Substitutions in a minibinder against ribosomal protein eS6

A loop proline, met by three hydrophobic binder side chains, marked the site on the target, small ribosomal subunit protein eS6 from Methanosphaerula palustris. Nothing was measured experimentally; all structures and binding outcomes were computed predictions.

Target sequence: MVEFKIILSDTRTGHSYKMDVSGGAAGALIGKRVGTEIDAAPLGLNGYKILITGASDRNGTPSRRDLPGSGRRGLLLAGGVGFNPKEDGQRARKSIRGNEITADFVQINAKVATYGEKSLDELLAAPAAAAE

Starting 94-residue minibinder: SKKEEKLVDDSFDKFKALANLMAESENGFLVEAADDLYNLTLDLLAKGKLDNKGMREILKALRKVLKHASKKQRKIVMKYYRKVKRAQRKVMNQ

Modelled complex:
């Protein structure tokens, strides 16, 4: 079962909305990439586009927008000057995820890029119990 | 080297803390600032640029988060701020 918690910020109003999505709505997010704008109509936000700014998986591993793909990759701890060069056994110390959203993610951060005719308060009011 | 490893470990702990802060907050300005800090920190870590300049940028982003934080949230964010500031001082002394 694929479920995501979407943290949607609206800086025009200063509000952040929480959306628990599953089923078809969650499926519409699979394959989308962090750092891109997507049509939010499948999420119930007709007329809206949202920018996916970040994501994290079940283990809290962050997704990097500049890293293509859907898998985990080892973070090069101090791939520059501050740490030893790559060697056997060091590549797996910390992980990051590629920018492509998969079923392994649990939290998706987004912000409104294009506004629809209805306000988010109207579209999310009935299930707005999480705003308490 | 070992102190640098601790900063990296601390920064990864902060990704979880920032994600939780964003999930709990209804303040869109706070969430956007936290999201910007999250992505900045991740980018700098991935590029190996946690030098004095990189930490200065992180501190700047942390101040933006503090600008919008409640008293409770401020306590959490200030813990991270102080750790980064301490690490910056040690790098500058080397």
């Amino acid at each position: 079962m694929v479920e995501f918690k979407i943290i949607l910020s609206d800086t025009r109003t200063g509000h952040s909305y929480k959306m628990d999505v599953s089923g078809g709505a969650a499926g519409a997010l699979i394959g989308k990439r962090v750092g891109t704008e997507i049509d939010a109509a499948p999420l119930g936000l007709n007329g809206y586009k949202i920018l996916i700014t970040g994501a994290s998986d079940r283990n809290g591993t962050p997704s990097r927008r500049d890293l293509p793909g859907s898998g985990r990759r080892g973070l090069l701890l101090a791939g520059g000057v501050g740490f030893n060069p790559k060697e056997d056994g060091q590549r797996a110390r910390k992980s990051i995820r590629g920018n492509e959203i998969t079923a392994d993610f649990v939290q998706i951060n987004a912000k409104v890029a294009t506004y629809g005719e209805k306000s988010l308060d109207e579209l999310l009011a009935a299930p707005a119990a999480a705003a308490e | 080297s070992k102190k640098e490893e601790k900063l990296v470990d601390d920064s990864f702990d902060k990704f979880k803390a920032l994600a939780n802060l964003m999930a709990e907050s209804e303040n869109g300005f706070l969430v956007e600032a936290a999201d910007d800090l999250y992505n900045l920190t991740l980018d700098l870590l991935a590029k190996g640029k946690l030098d004095n300049k990189g930490m200065r940028e992180i501190l700047k982003a942390l101040r933006k988060v503090l600008k919008h934080a409640s008293k409770k949230q401020r306590k959490i964010v200030m813990k991270y701020y102080r750790k980064v500031k301490r690490a910056q001082r040690k790098v500058m002394n080397q």

That proline, Pro62, lay against the binder's first two helices. Below, substituted residues are always the binder's, and the partners they touch are the target's.

Round 1 made p.Tyr38Trp and p.Ala46Val in helix 2, where Tyr38 rested on target Pro62 and Ala46 on Arg64. This form was predicted to perform slightly better than the start and became the running best. Both contacts survived, and Trp38 also reached Ser56. Extra nonpolar surface at either position may have helped.

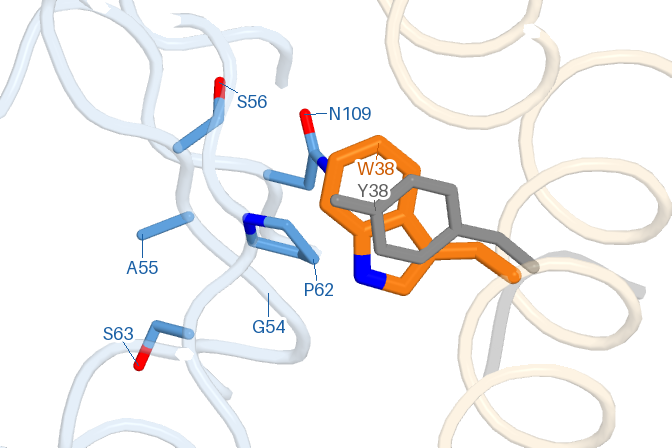
The p.Tyr38Trp site, with the old side chain gray, the new one orange, and target residues including Ser56 and Pro62 blue. Each close-up shows one of several predicted models, with close polar atoms joined by dashes; some don't hold up in repeat predictions, and the text doesn't count them.

Round 2 put p.Glu4Leu, p.Glu5Tyr and p.Val8Met into helix 1. Glu4 had no stable partner, Glu5 grazed target Arg93, and Val8 touched Leu77 and Lys94. Once they were introduced, the modelled interaction weakened slightly, and they were dropped. All three new side chains gathered on target Phe83, perhaps pulling the binder askew, since it shifted and lost contacts with Ser9 and Thr11.

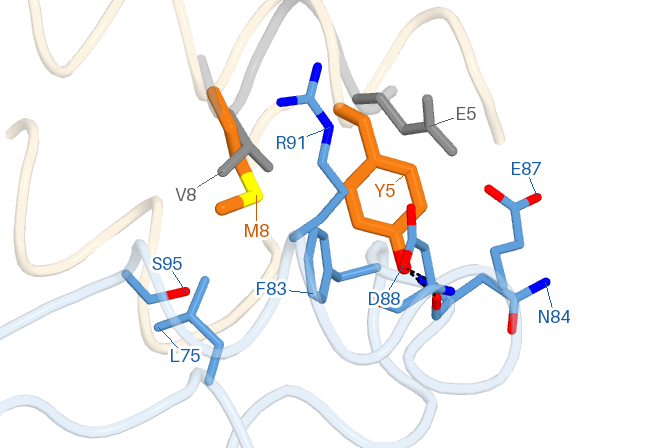
The p.Glu5Tyr and p.Val8Met sites with target Leu75, Phe83, Glu87 and Arg91.

Round 3 paired p.Ala23Ser in helix 1 with p.Leu42Met in helix 2. Ala23 skimmed the target's strands around Ile7 and Gln107, while Leu42 lay against Pro62 and Arg64. With these made, recognition was expected to deteriorate, so the running best stood. Ser23 hydrogen-bonded to Ser56, and Met42 moved to Ile96. The repositioned binder gave up packing on Pro62, a plausible cost.

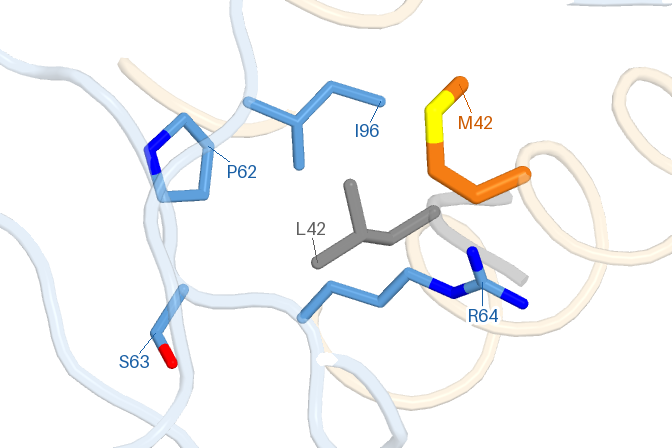
The p.Leu42Met site with target Pro62, Arg64 and Ile96.

Round 4 tried p.Ser25Thr and p.Asp43Glu. Loop residue Ser25 brushed target Ser16, and Asp43 in helix 2 formed a salt bridge with Arg64 near Asp66. The prediction read as probably a slightly worse binder, and neither was kept. Thr25 behaved like the serine, but Glu43 lost the bridge, suggesting that the longer acid fitted less well.

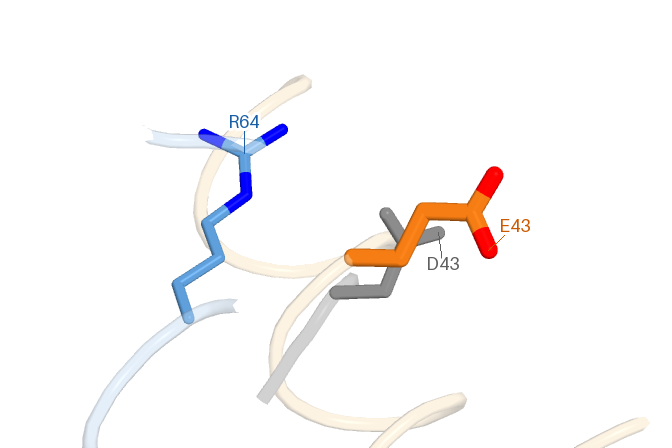
The p.Asp43Glu site with target Arg64.

Round 5 combined p.Phe29Lys and p.Glu57Leu. Phe29, early in helix 2, covered target Thr11 and Gly14, while Glu57 in helix 3 had no lasting contact. This form was predicted to perform on a par with the running best, which stayed. Lys29 only grazed Gly14 and Leu57 found no partner, so the aromatic ring seemed dispensable.

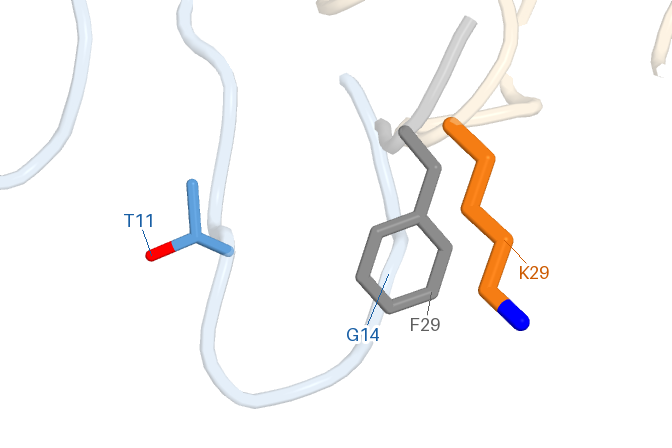
The p.Phe29Lys site with target Thr11 and Gly14.

Round 6 brought p.Ala19Met, p.Asp35Asn and p.Leu62Ile. The backbone of Ala19 in helix 1 hydrogen-bonded to target Gln107, Asp35 in helix 2 bonded to Thr53, and binder Leu62 in helix 3 had no partner. With all three introduced, the computed interaction strengthened slightly, giving a new running best. In a shifted pose, Met19 kept the backbone bond and spread over Ala55, Gln107 and Asn109. Asn35, whose amide can donate hydrogen bonds, added bonds to Asn109 and the Thr53 backbone. Either could explain the gain; Ile62 remained out of contact.

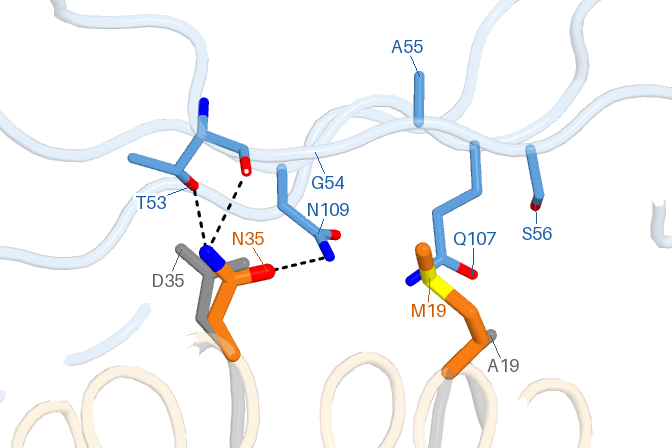
The p.Ala19Met and p.Asp35Asn sites with target Thr53, Ala55, Gln107 and Asn109.

Round 7 made p.Glu5Asp and p.Phe29His. Glu5 now formed a salt bridge with target Arg93, and Phe29 still covered Thr11 and Gly14. Recognition was expected to continue about unaltered, and the pair was set aside. Asp5 merely brushed Leu77 and Arg93, while His29 retained Gly14. The lost bridge apparently mattered little.

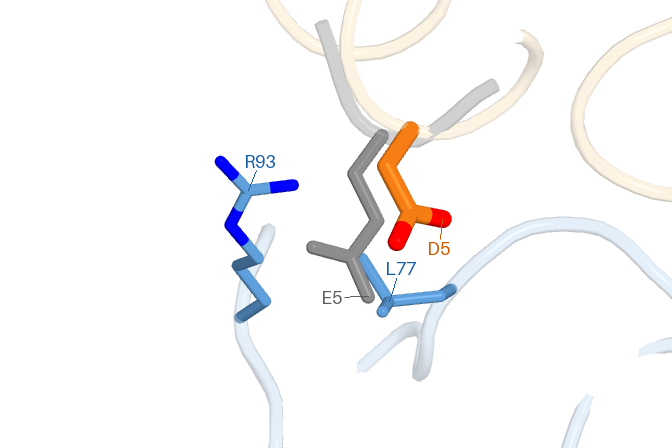
The p.Glu5Asp site with target Leu77 and Arg93.

Round 8 tested p.Glu5Leu and p.Met19His, replacing the acid paired with target Arg93 and the methionine on Ala55, Gln107 and Asn109. The computed verdict was probably a far worse binder, and both were discarded. Leu5 settled on Gln90, Arg91 and Ala92, His19 kept only the backbone bond, and binder Phe12 and Phe15 left Pro62 as the pose moved. A rigid, polar ring may have been a poor stand-in for flexible methionine, though Leu5 could share the blame.

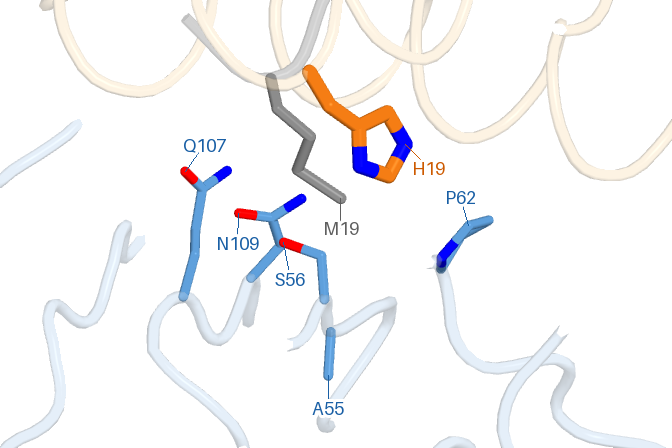
The p.Met19His site with target Ala55, Gln107 and Asn109.

Round 9 introduced p.Val8Arg and p.Asn39Gln. Val8 touched target Leu77, and Asn39 in helix 2 hydrogen-bonded to the Thr53 backbone. This form was predicted to perform worse than the running best and was dropped. Arg8 formed a salt bridge with Glu87, and Gln39 switched to the backbones of Ser63 and Arg65. These polar gains probably could not offset helix 1 losing its packing on Pro62 and Leu75.

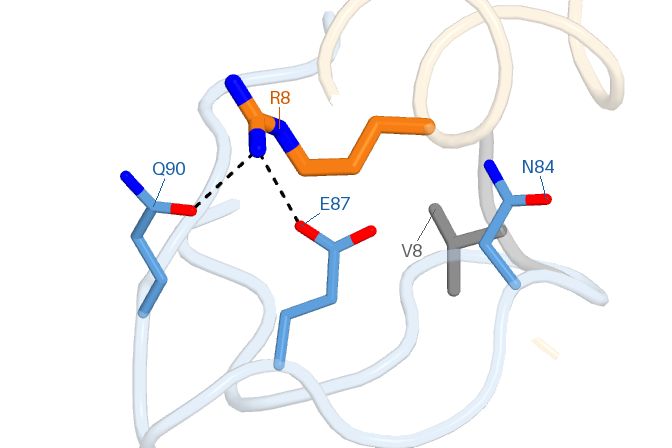
The p.Val8Arg site with target Asn84, Glu87 and Gln90, the old binder overlaid on the new pose.

Round 10 changed two loops with p.Asn27Asp and p.Lys49Glu. Asn27 lightly touched target Gly14 and Ser16, and Lys49 had no regular partner. Once these were in, the modelled interaction persisted much as before, and the running best stayed. Asp27 kept the same faint contacts and Glu49 just reached Gly80, so both were probably too peripheral for charge to count.

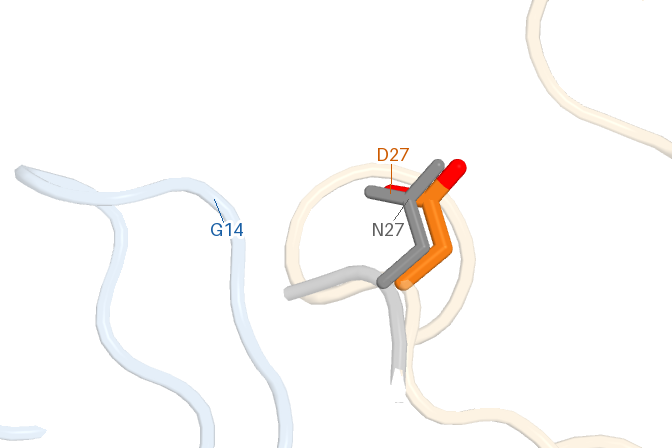
The p.Asn27Asp site with target Gly14.

Round 11 joined p.Glu5Asp to p.Ser11Val in helix 1. Glu5 was paired with target Arg93, while Ser11 made no sustained contact. With both made, recognition was expected to improve, and this became the running best. Asp5 rested against Arg93 without a salt bridge, Val11 had no partner, and binder Lys16 gained a hydrogen bond to the Asn59 backbone. The substituted residues' own contacts did not explain the gain.

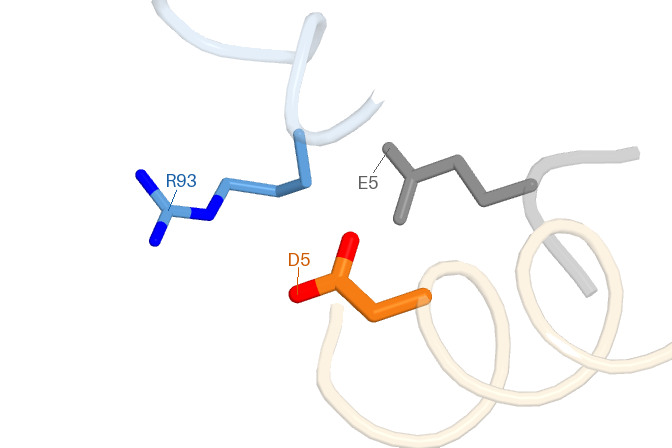
The p.Glu5Asp site with target Arg93, the old binder overlaid on the new pose.

Round 12 applied p.Met19Asn and p.Met22Ser to helix 1. Met19 covered target Ala55, Gln107 and Asn109, and Met22 skimmed Ile7, Gln107 and Asn109. The prediction marked this as probably a far worse binder, and it was not kept. Asn19 hydrogen-bonded to Ser56 and Gln107, while Ser22 stayed marginal. The new bonds seemingly could not replace the nonpolar bulk removed.

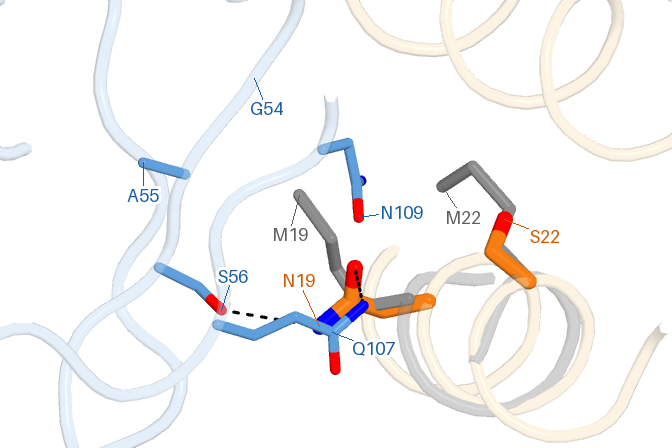
The p.Met19Asn and p.Met22Ser sites with target Ala55, Ser56, Gln107 and Asn109.

Round 13 made p.Met19Thr and p.Trp38Thr, at the residues lying on the target's Ala55 patch and Pro62, respectively. This form was computed to perform worse than the running best, which remained. Thr19 touched Gln107 and bonded to Ser56 but no longer covered Ala55 or Asn109, and Thr38 scarcely reached Pro62. Threonine was probably too short at one or both positions.

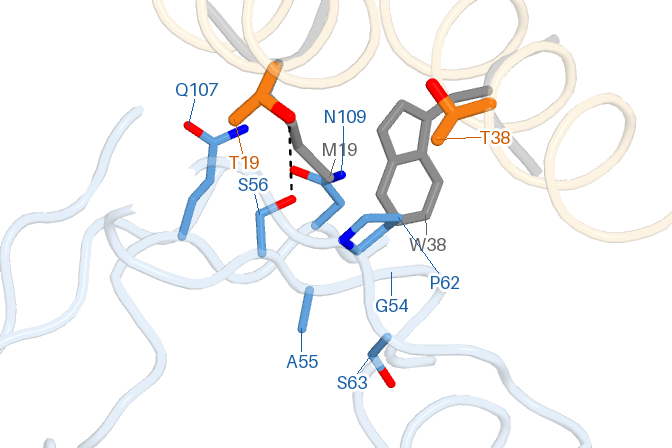
The p.Met19Thr and p.Trp38Thr sites with target Ala55, Ser56, Pro62 and Gln107.

Round 14 tried p.Asn27Ser and p.Trp38Tyr. Asn27 brushed target Gly14 and Ser16, and Trp38 sat on Pro62. Once they were introduced, the predicted interaction weakened, and neither was carried forward. Ser27 stayed peripheral and Tyr38 still met Pro62, but binder Asp9 lost its salt bridge with Lys94. Together with round 1, this suggested a preference for the larger ring, although no round changed it alone.

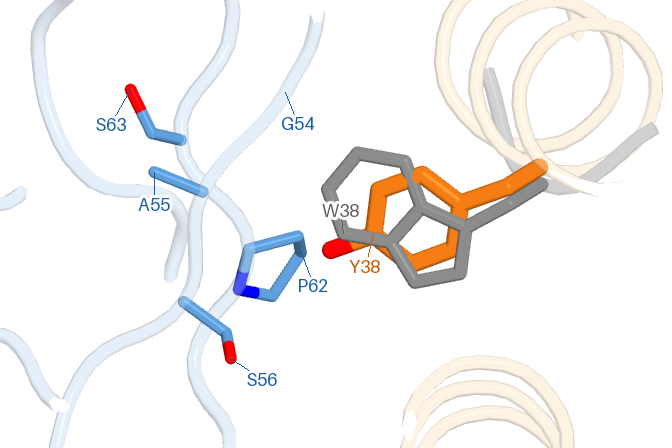
The p.Trp38Tyr site with target Ser56, Pro62 and Ser63.

Round 15 combined p.Phe12Ile, p.Glu26Asn and p.Phe29Gln. Phe12 in helix 1 lay among target Pro62, Leu75 and Lys94, loop residue Glu26 paired backbones with Ser16, and Phe29 touched Gly14. Recognition was expected to deteriorate, and the set was dropped. Ile12 met Pro62 and Ser95 but lost Leu75 and Lys94, Asn26 preserved the backbone bond, and Gln29 grazed Gly14. Since position 29 had tolerated change, losing the broad Phe12 ring was the likeliest cause.

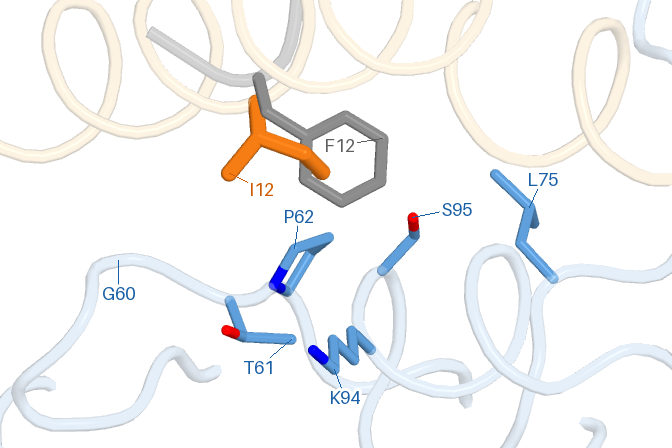
The p.Phe12Ile site with target Pro62, Leu75, Lys94 and Ser95.

Round 16 made p.Asp5Glu and p.Lys47Glu. Asp5 rested on target Arg93, and Lys47 in helix 2 sat near the similarly charged Arg64. The prediction was probably a neutral change, so the running best stood. Both glutamates formed salt bridges with those arginines, but Glu47 also neared the acidic Asp66, which may have cancelled some benefit.

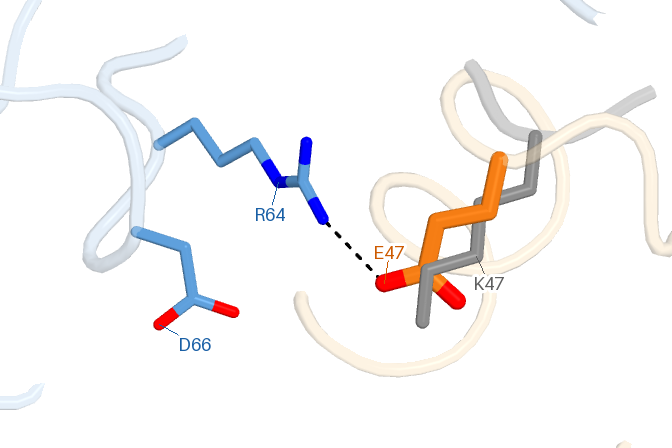
The p.Lys47Glu site with target Arg64 and Asp66.

The best design overall came from round 11 and was predicted to bind far better than the start, with a confidently modelled interface. It carried p.Glu5Asp, p.Ser11Val, p.Ala19Met, p.Asp35Asn, p.Tyr38Trp, p.Ala46Val and p.Leu62Ile.

Final sequence: SKKEDKLVDDVFDKFKALMNLMAESENGFLVEAANDLWNLTLDLLVKGKLDNKGMREILKAIRKVLKHASKKQRKIVMKYYRKVKRAQRKVMNQ

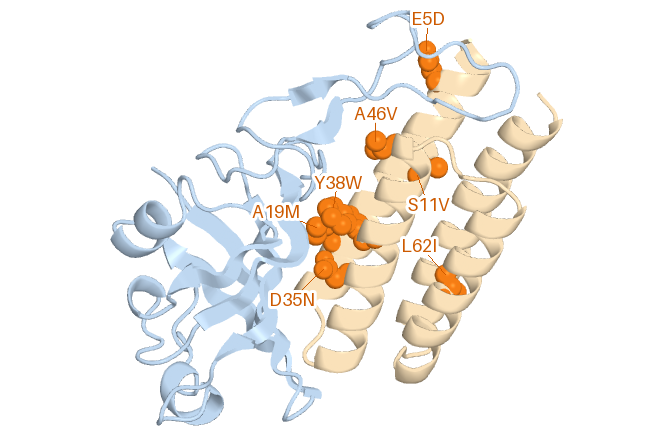
The whole final complex, target pale blue and binder pale orange, with side chains differing from the start as orange spheres.

Because substitutions came in groups, preferences at single positions remained inferences. The predictions favored a hydrophobic cluster around target Pro62, built from binder Phe12, Trp38 and Leu42, and a long, flexible, nonpolar Met19 across target Ala55, Gln107 and Asn109. Around that core they favored binder amides Asn35 and Asn39 at target Thr53, the short acid Asp43 at target Arg64, and compact valines at binder positions 8 and 46. Backbone hydrogen bonds from binder Glu26 and Gly28 held target Ser16 and Gly14, while the side chain at position 29 appeared tolerant. The changes to avoid were polar residues at position 19, smaller side chains at 12 or 38, and new contacts that came at the expense of packing on target Pro62.